Editing a nanobody against a cyclophilin-like domain

The target is a cyclophilin-like domain-containing protein from Thermotogota. Its binding site is made mostly of strands and loops, with hydrophobic and charged side chains interspersed.

Target sequence: MEKQGYKVKITIGGRMLIAYLEDNATSRTFKKMLPLTLPMLNLYGRELAYRFPDPLPTECLRSDEYSVGDIVYWPPRHSFVILYKQTGEKFTRQHVGHVIEGDLAFLEEAGNVVNVKFELLDP

Starting nanobody: EVQLVESGGGLVQAGGSLRLFCAASGFTLSDYITAWLRQAPGKRREWVALIAPDGNIVYADSVKDRFTISRDNAKNTVSLQMNSLKPEDTAIYFCARLDGYLDWLWGQGTQVTVSS

Modelled complex:
């Protein structure tokens, strides 16, 4: 119970999403920062990314195909990533969680920098 | 040589104001996202304010309404006006360049100390 994952409310403009984040080293570190507003880069037509100045810890890296809605951490540039469109890219990453409620398609038309608020939902 | 140089840090009493400057050389600041970040003792670096090439500006919640980022394209500088300073604003302040394809380019930082 104490090491279970948690839910996060994600607010972008007037839109709300809910994500489930697994229990791992990366997500535990991120949880301690909540509530958190991040200026996320809108990159490659597929992802929002925030590049932390300092690395987050990782536990288990994978290189398989991602799913739309995945929340991941990419170590080389300390990138916390929300994937909103499948473009076929594969990269080595720590899985963090997945968007379980809400539609991400609007992000294709969003600007270059998107202000994203993350709030812990009642554990 | 590509470089960011911060200036304007110092000691100020709580409630006071301070203005930081970041001068870029070797590249045009307005082509990139420019950010101010800070690192308080024993803490991780955190973003404070950001200005994008299109002029979009974002602030961290902790400094909103007290800090103002601005860019002077003619001087190739970015500044951070800090008003109503609090002891918790004490930190090393860094200017940084970011774009979607490049690593962070950092300045060396400038110390801001807010005494009560």
């Amino acid at each position: 119970m104490e090491k279970q994952g948690y839910k996060v409310k994600i607010t972008i403009g007037g839109r709300m999403l809910i994500a489930y984040l697994e229990d791992n080293a990366t997500s535990r570190t991120f949880k301690k920062m909540l509530p958190l507003t991040l200026p996320m880069l809108n990159l490659y037509g597929r992802e929002l990314a925030y590049r932390f100045p300092d690395p987050l810890p990782t536990e288990c890296l994978r290189s398989d195909e991602y799913s739309v809605g995945d929340i991941v951490y990419w170590p080389p540039r300390h990138s916390f990533v929300i994937l909103y469109k499948q473009t076929g890219e594969k990269f080595t990453r720590q899985h963090v969680g997945h968007v379980i409620e809400g539609d991400l398609a609007f992000l294709e038309e969003a600007g270059n920098v998107v202000n994203v608020k993350f709030e812990l939902l009642d554990p | 040589e590509v470089q960011l140089v911060e200036s304007g840090g110092g000691l100020v009493q709580a409630g006071g104001s301070l203005r930081l400057f970041c001068a870029a050389s070797g590249f045009t600041l307005s082509d990139y996202i420019t950010a101010w970040l800070r690192q308080a003792p024993g803490k991780r670096r955190e973003w404070v304010a950001l200005i994008a090439p299109d002029g979009n500006i974002v602030y961290a919640d902790s400094v909103k309404d007290r800090f103002t980022i601005s860019r002077d394209n003619a001087k190739n500088t970015v500044s951070l006006q800090m008003n109503s300073l609090k002891p918790e604003d004490t930190a090393i302040y860094f200017c940084a360049r970011l774009d979607g394809y490049l690593d962070w380019l950092w300045g060396q930082g400038t110390q801001v100390t807010v005494s009560s």

Every structure here is computed rather than measured, as is every verdict on whether binding rises, falls or holds. Numbering runs sequentially along each chain, not by an antibody scheme. Each mutant is compared with the parent sequence, the best design up to that point.

1. What happens to binding when the nanobody carries Tyr101Ile and Asp103Trp, given that these CDR3 residues respectively pack against target Tyr44 and form a salt bridge with target Arg77? Predicted binding deteriorates, and the edits are dropped. No reliable pose emerges. Tryptophan cannot replace the charge pairing, though either edit could be responsible.

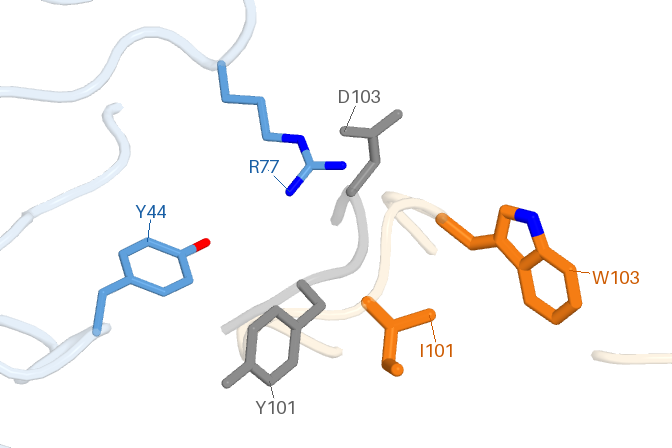
Tyr101Ile and Asp103Trp overlaid on the parent pose near target Tyr44 and Arg77, with old side chains gray, new ones orange and target residues blue. Dashes in these pictures mark polar contacts in a single prediction; the description keeps to bonds found in a majority of the models.

2. Asp99 in CDR3 hydrogen-bonds through its backbone to target Arg51, while Tyr101 rests on target Tyr44. Are Asp99Ser and Tyr101Met likely to reinforce the interaction? No, it is predicted to be undermined, so the parent sequence stands. The mutant's placement is uncertain. Serine keeps the backbone atoms, but losing a negative charge near arginine, or the aromatic ring, may matter.

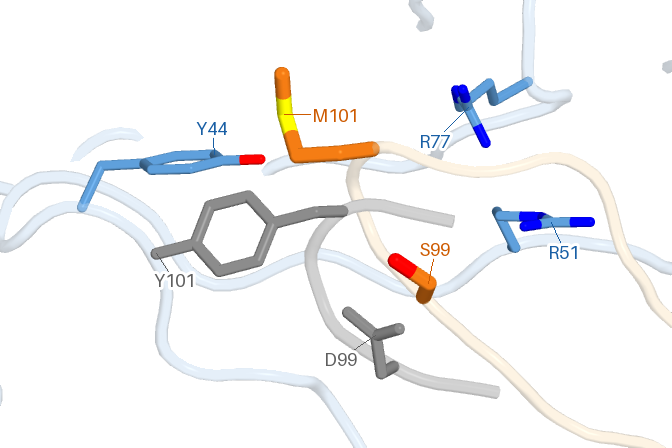
Asp99Ser and Tyr101Met beside target Tyr44, Arg51 and Arg77.

3. How would you characterise Leu50Glu with Gly100Tyr, where CDR2's Leu50 packs against target Pro39 and Val113, and Gly100's backbone bonds to target Arg51? Very unfavourable: predicted binding suffers greatly, and neither edit is kept. The complex is not confidently modelled. A carboxylate plausibly suits that hydrophobic patch poorly, and tyrosine could crowd the loop.

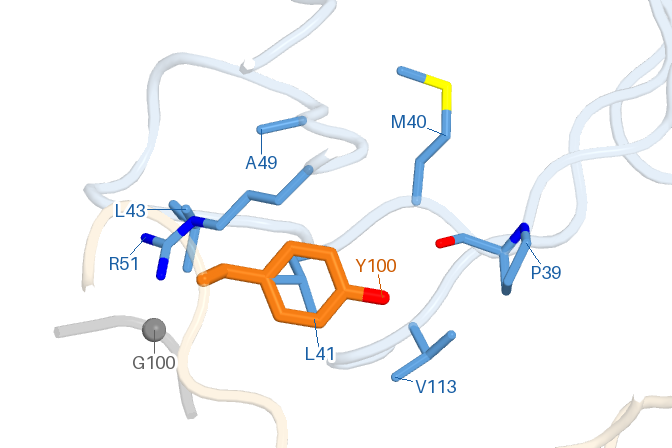
Gly100Tyr overlaid on the parent pose near target Leu41, Leu43 and Arg51.

4. In CDR3, Leu98 lies against target Leu41 and Leu102 makes a backbone hydrogen bond to target Arg51. What happens with Leu98Arg and Leu102Met? Binding is expected to deteriorate sharply, and both are discarded. With no dependable pose, one can only suspect the cost of putting a charge against leucine, near another arginine.

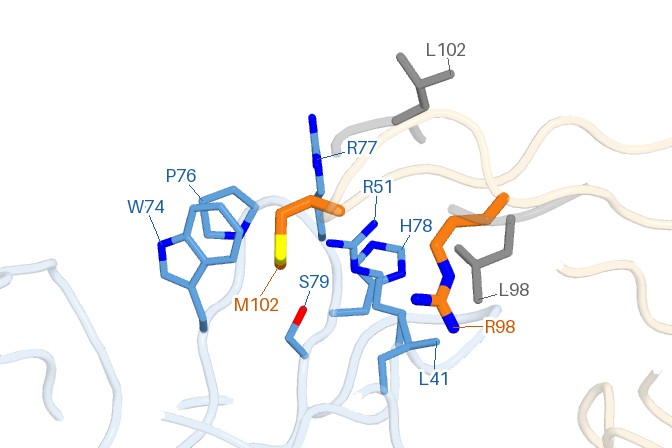
Leu98Arg and Leu102Met overlaid on the parent pose near target Leu41, Arg51 and Arg77.

5. Is the interaction likely to be reinforced by Asp99Leu and Tyr101His, which alter the backbone partner of target Arg51 and the ring against target Tyr44? No, it is predicted to be badly undermined, leaving the parent sequence in place. The binding geometry is unresolved. As in mutant 2, an acid and a tyrosine disappear together, so their roles cannot be separated.

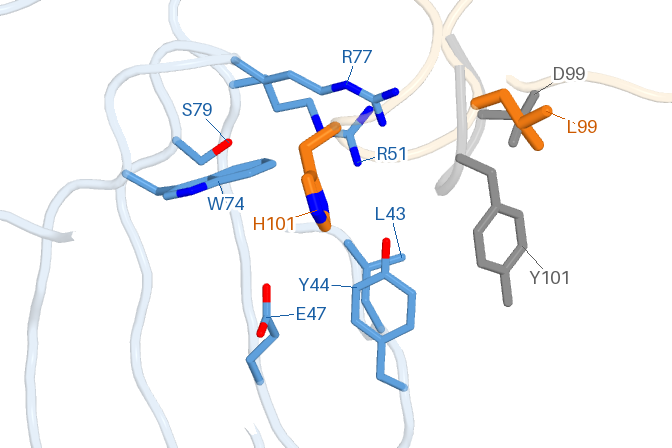
Asp99Leu and Tyr101His overlaid on the parent pose near target Tyr44, Arg51 and Arg77.

6. Val58 in CDR2 packs against target Asn115, and Leu98 against target Leu41. What is the effect of Val58Thr with Leu98Arg? Strongly unfavourable in the prediction, so the pair is set aside. No convincing pose is found. Arg98 is a suspect shared with mutant 4, but threonine also makes a hydrophobic contact more polar.

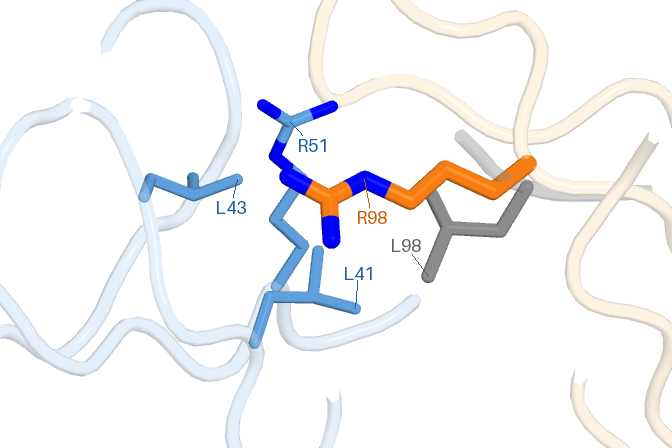
Leu98Arg overlaid on the parent pose near target Leu41, Leu43 and Arg51.

7. What happens when Gly100Lys and Tyr101Lys replace the glycine bonded to target Arg51 and the tyrosine touching target Tyr44? Predicted binding stays about level, and the parent sequence is retained. Lys100 has no steady contact, while Lys101 now supplies a backbone bond to target Arg51. This stretch seems able to adjust, and the tyrosine ring appears dispensable here.

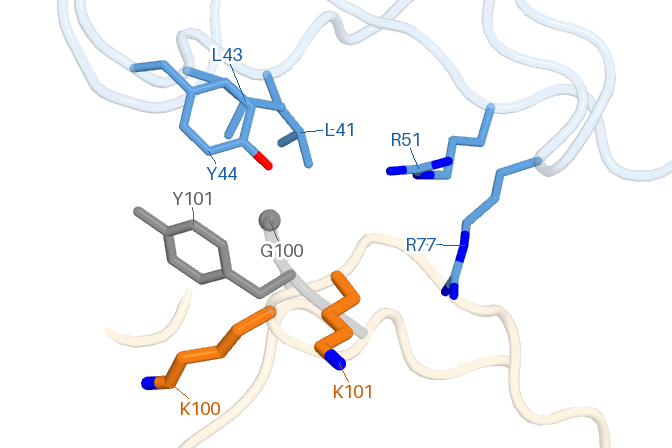
Gly100Lys and Tyr101Lys beside target Leu43, Tyr44 and Arg51.

8. Ile33 in CDR1 packs against target Val113, and Val58 against target Asn115. Are Ile33Asn and Val58Ile likely to reinforce the interaction? Yes, it is predicted to strengthen, and both enter the parent sequence. Asn33 only grazes target Leu41 and Val113, whereas Ile58 packs on both Val113 and Asn115. The larger side chain may take over contact with that valine, although neither edit is tested alone.

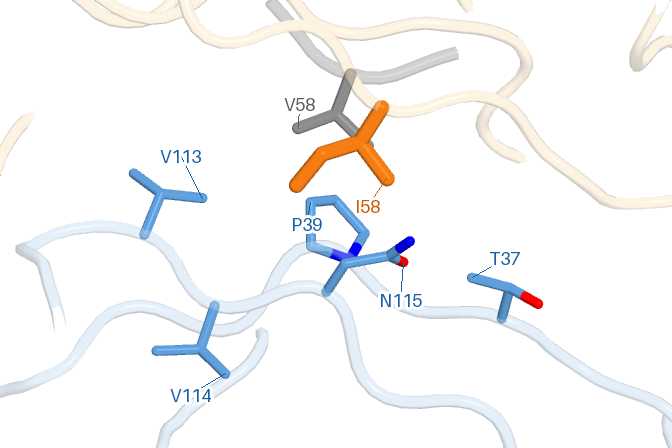
Val58Ile beside target Pro39, Val113 and Asn115.

9. Asp103 pairs with target Arg77, while Trp104 in CDR3 packs against target Arg51 and hydrogen-bonds to its backbone. How would you characterise Asp103Gln with Trp104Gln? Highly unfavourable: predicted binding drops steeply, and the edits are abandoned. The mutant cannot be placed reliably. Glutamine can form hydrogen bonds, but offers neither the charge nor the broad ring.

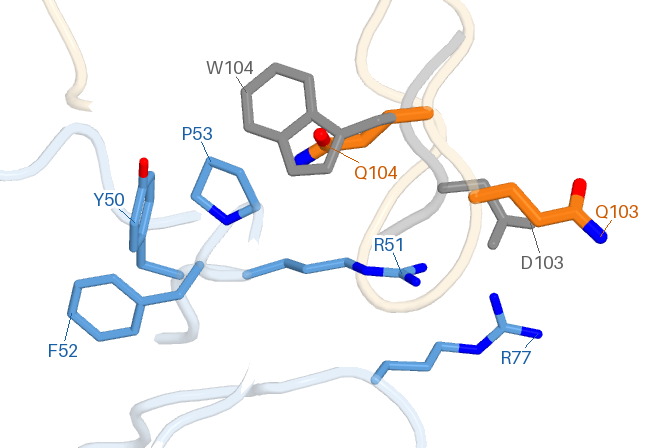
Asp103Gln and Trp104Gln overlaid on the parent pose near target Arg51, Pro53 and Arg77.

10. What happens if the same partners of target Arg77 and Arg51 instead undergo Asp103Glu and Trp104Ile? Binding is expected to deteriorate severely, so the parent sequence stays. The pose is again uncertain. Keeping the negative charge is not enough, perhaps because isoleucine lacks the indole's hydrogen-bond donor, or because glutamate is too long.

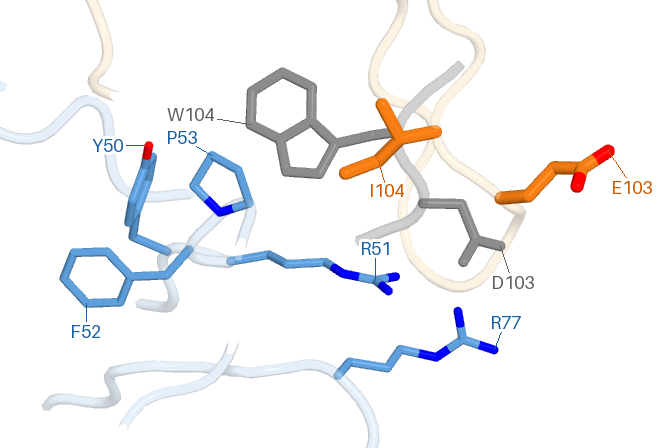
Asp103Glu and Trp104Ile overlaid on the parent pose near target Arg51, Pro53 and Arg77.

11. Gly100 now only brushes target Leu41, Leu43 and Tyr44. Is Gly100Asp likely to reinforce the interaction? No, predicted binding is left much as it is, and the edit is not adopted. Asp100 packs against target Leu43 and makes a backbone bond to target Arg51. These added contacts do not explain why nothing is gained.

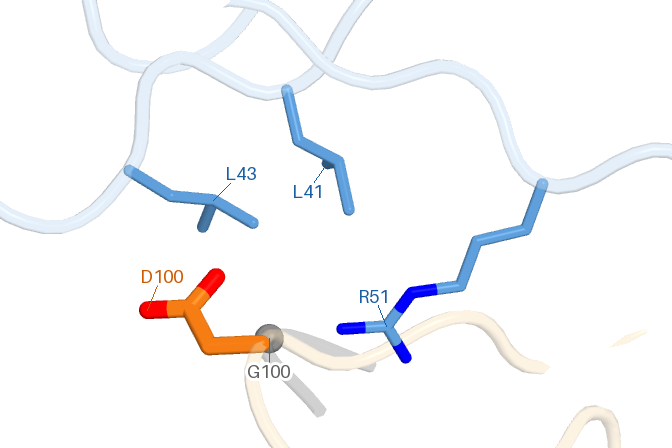
Gly100Asp beside target Leu41, Leu43 and Arg51.

12. What is the effect of Leu50Ile, at the residue resting on target Pro39? Very unfavourable: computed binding suffers heavily, and leucine stays. No trustworthy pose results. The two side chains are isomers, so shape probably matters, with isoleucine branching closer to the backbone.

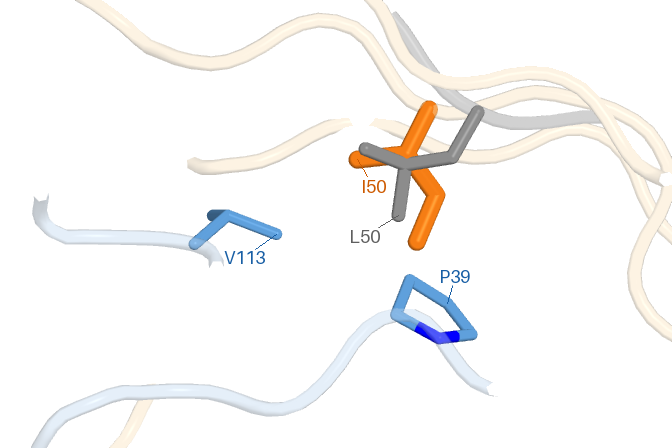
Leu50Ile beside target Pro39 and Val113.

13. Tyr59 in CDR2 has no steady target contact, and Leu102 bonds through its backbone to target Arg51. What happens with Tyr59Phe and Leu102Arg? Predicted binding deteriorates sharply, and neither is carried forward. The arrangement of the complex is unclear. Arg102 might be repelled by target Arg51 and Arg77, though losing the tyrosine hydroxyl could affect the nanobody itself.

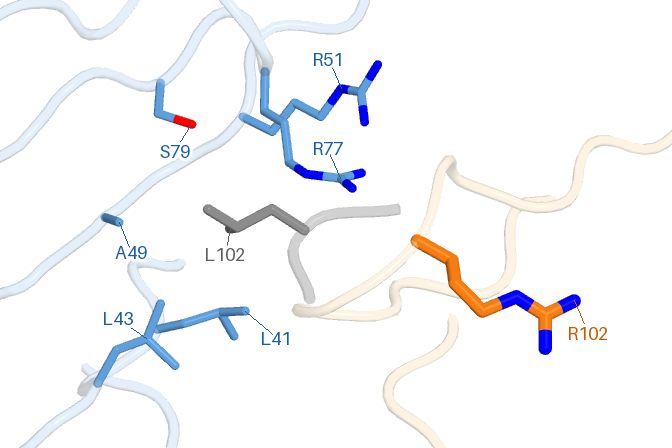
Leu102Arg overlaid on the parent pose near target Leu43, Arg51 and Arg77.

14. Is Ile58Asn, at the residue packed against target Val113 and Asn115, likely to reinforce the interaction? No, it is predicted to be greatly undermined, so isoleucine remains. The model settles on no clear pose. This lone edit suggests that the position needs hydrophobic bulk, despite the polar asparagine opposite.

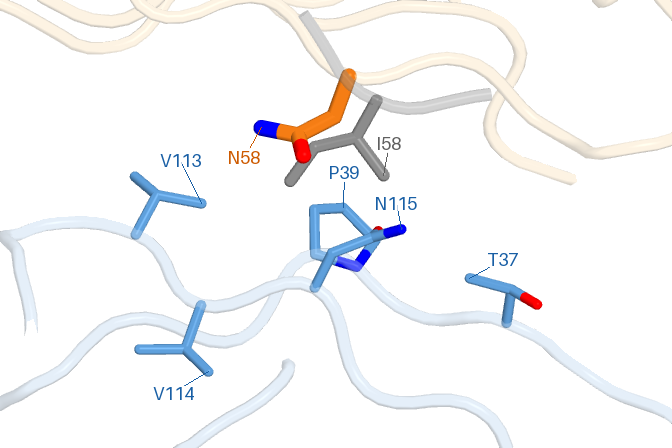
Ile58Asn beside target Pro39, Val113 and Asn115.

15. The nanobody's Pro53, in CDR2, makes no lasting contact with the target. How would you characterise Pro53Lys? Favourable: predicted binding improves, and the edit joins the parent sequence. Lys53 just reaches target Asn112, which hardly explains the gain. Removing proline's backbone constraint might help the loop settle.

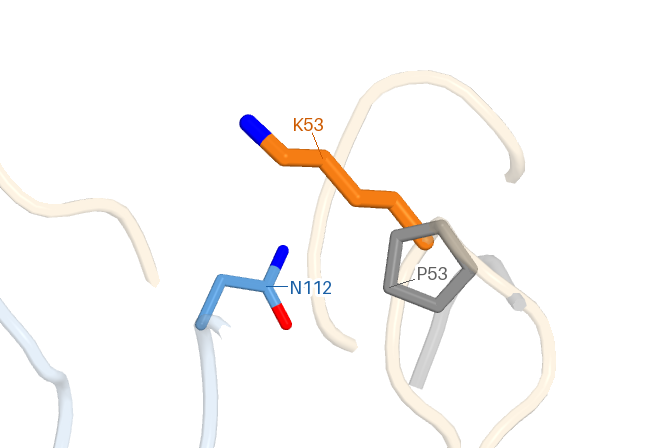
Pro53Lys beside target Asn112.

16. In this parent sequence, Ile58 packs against target Pro39 and Asn115, and Gly100's backbone bonds to target Arg51. What happens with Ile58Leu and Gly100Asp? Binding is predicted to improve, and both are kept. Leu58 spans target Pro39, Val113 and Asn115, while Asp100 retains the backbone bond and adds packing on target Leu43. Gly100Asp alone was neutral earlier, which hints at leucine's fit, but the parent has since changed and the credit is uncertain.

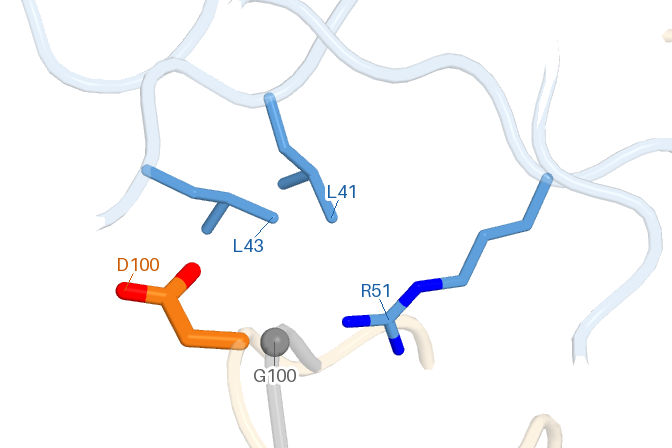
Gly100Asp beside target Leu41, Leu43 and Arg51.

17. Leu58 covers target Pro39, Val113 and Asn115, and Trp104 hydrogen-bonds to the backbone of target Arg51. Are Leu58His and Trp104Phe likely to reinforce the interaction? No, it is predicted to be severely undermined, and both are rejected. His58 gains a hydrogen bond to target Asn115 but leaves Pro39, while Phe104 packs on target Arg51 without bonding to it. Nanobody Ala52 and Leu102 gain packing, but Asp61 loses its salt bridge to target Lys117, and Asp99 and Asp100 lose their backbone bonds to target Arg51. The interface apparently shifts, trading away its polar anchors.

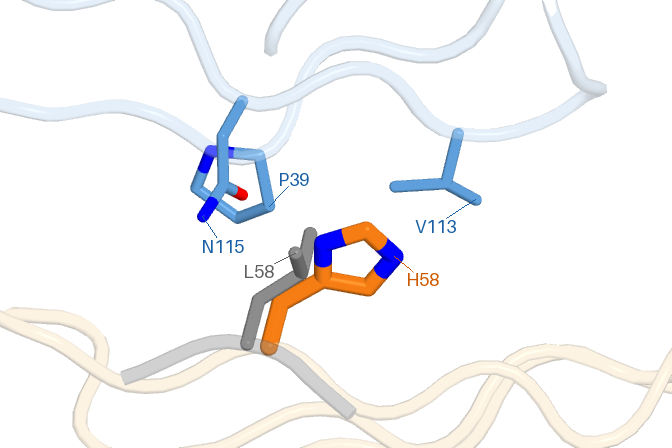
Leu58His beside target Pro39, Val113 and Asn115.

18. What is the effect of Leu50Met with Asp99Gly, where Leu50 sits on target Pro39 and Asp99's backbone bonds to target Arg51? Unfavourable: predicted binding suffers, and the parent sequence is unchanged. Met50 touches both target Pro39 and Val113, but Gly99 loses the bond and only skims target Leu41. Glycine may loosen the loop, though methionine could also contribute.

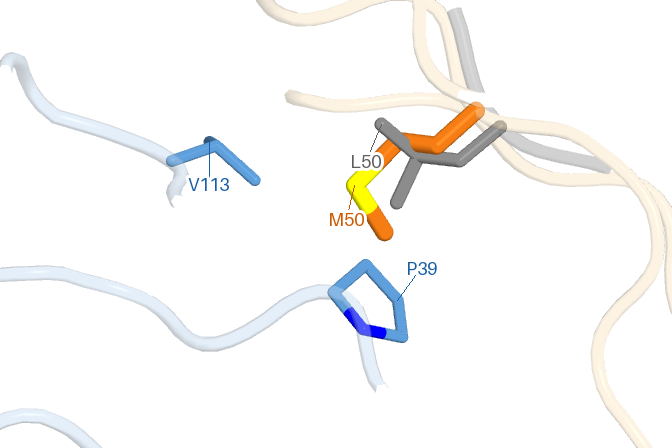
Leu50Met beside target Pro39 and Val113.

The best design overall is mutant 16, which differs from the start by Ile33Asn, Pro53Lys, Val58Leu and Gly100Asp. Its predicted binding is far better than the starting nanobody's, and its interface is confidently modelled.

Final sequence: EVQLVESGGGLVQAGGSLRLFCAASGFTLSDYNTAWLRQAPGKRREWVALIAKDGNILYADSVKDRFTISRDNAKNTVSLQMNSLKPEDTAIYFCARLDDYLDWLWGQGTQVTVSS

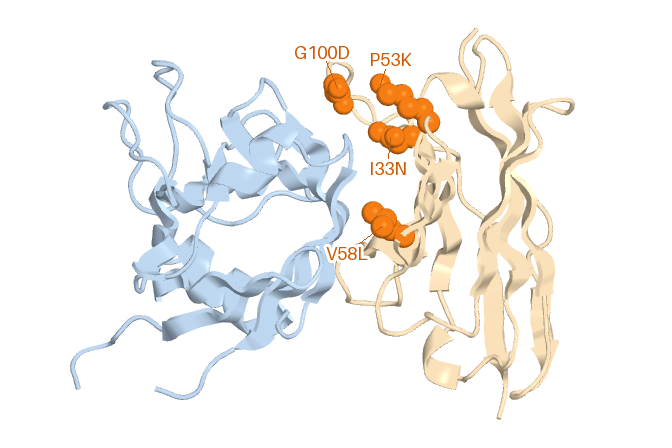
The final complex, with the target pale blue, the nanobody pale orange and side chains that differ from the start as orange spheres.

The predictions favour a CDR3 that holds target Arg51 through backbone bonds from positions 99, 100 and 102 and a hydrogen bond from Trp104, with Asp103 paired to target Arg77. They favour leucines at 50, 58 and 98 against target Pro39, Val113 and Leu41, and lysine over proline at 53. Positions 100 and 101 accept some charged replacements.

The framework contacts, never edited, complete the modelled interface. Trp47 lies along target Thr37 to Pro39, Leu37 and Trp106 pack on target Pro53, Arg44 and Arg45 engage target Asp54, and Asp61 binds target Thr37 and Lys117.

The clearest changes to avoid are isoleucine at 50 and asparagine at 58. Evidence from paired edits also argues against arginine at 98 or 102 and against replacing Asp99, Asp103 or Trp104.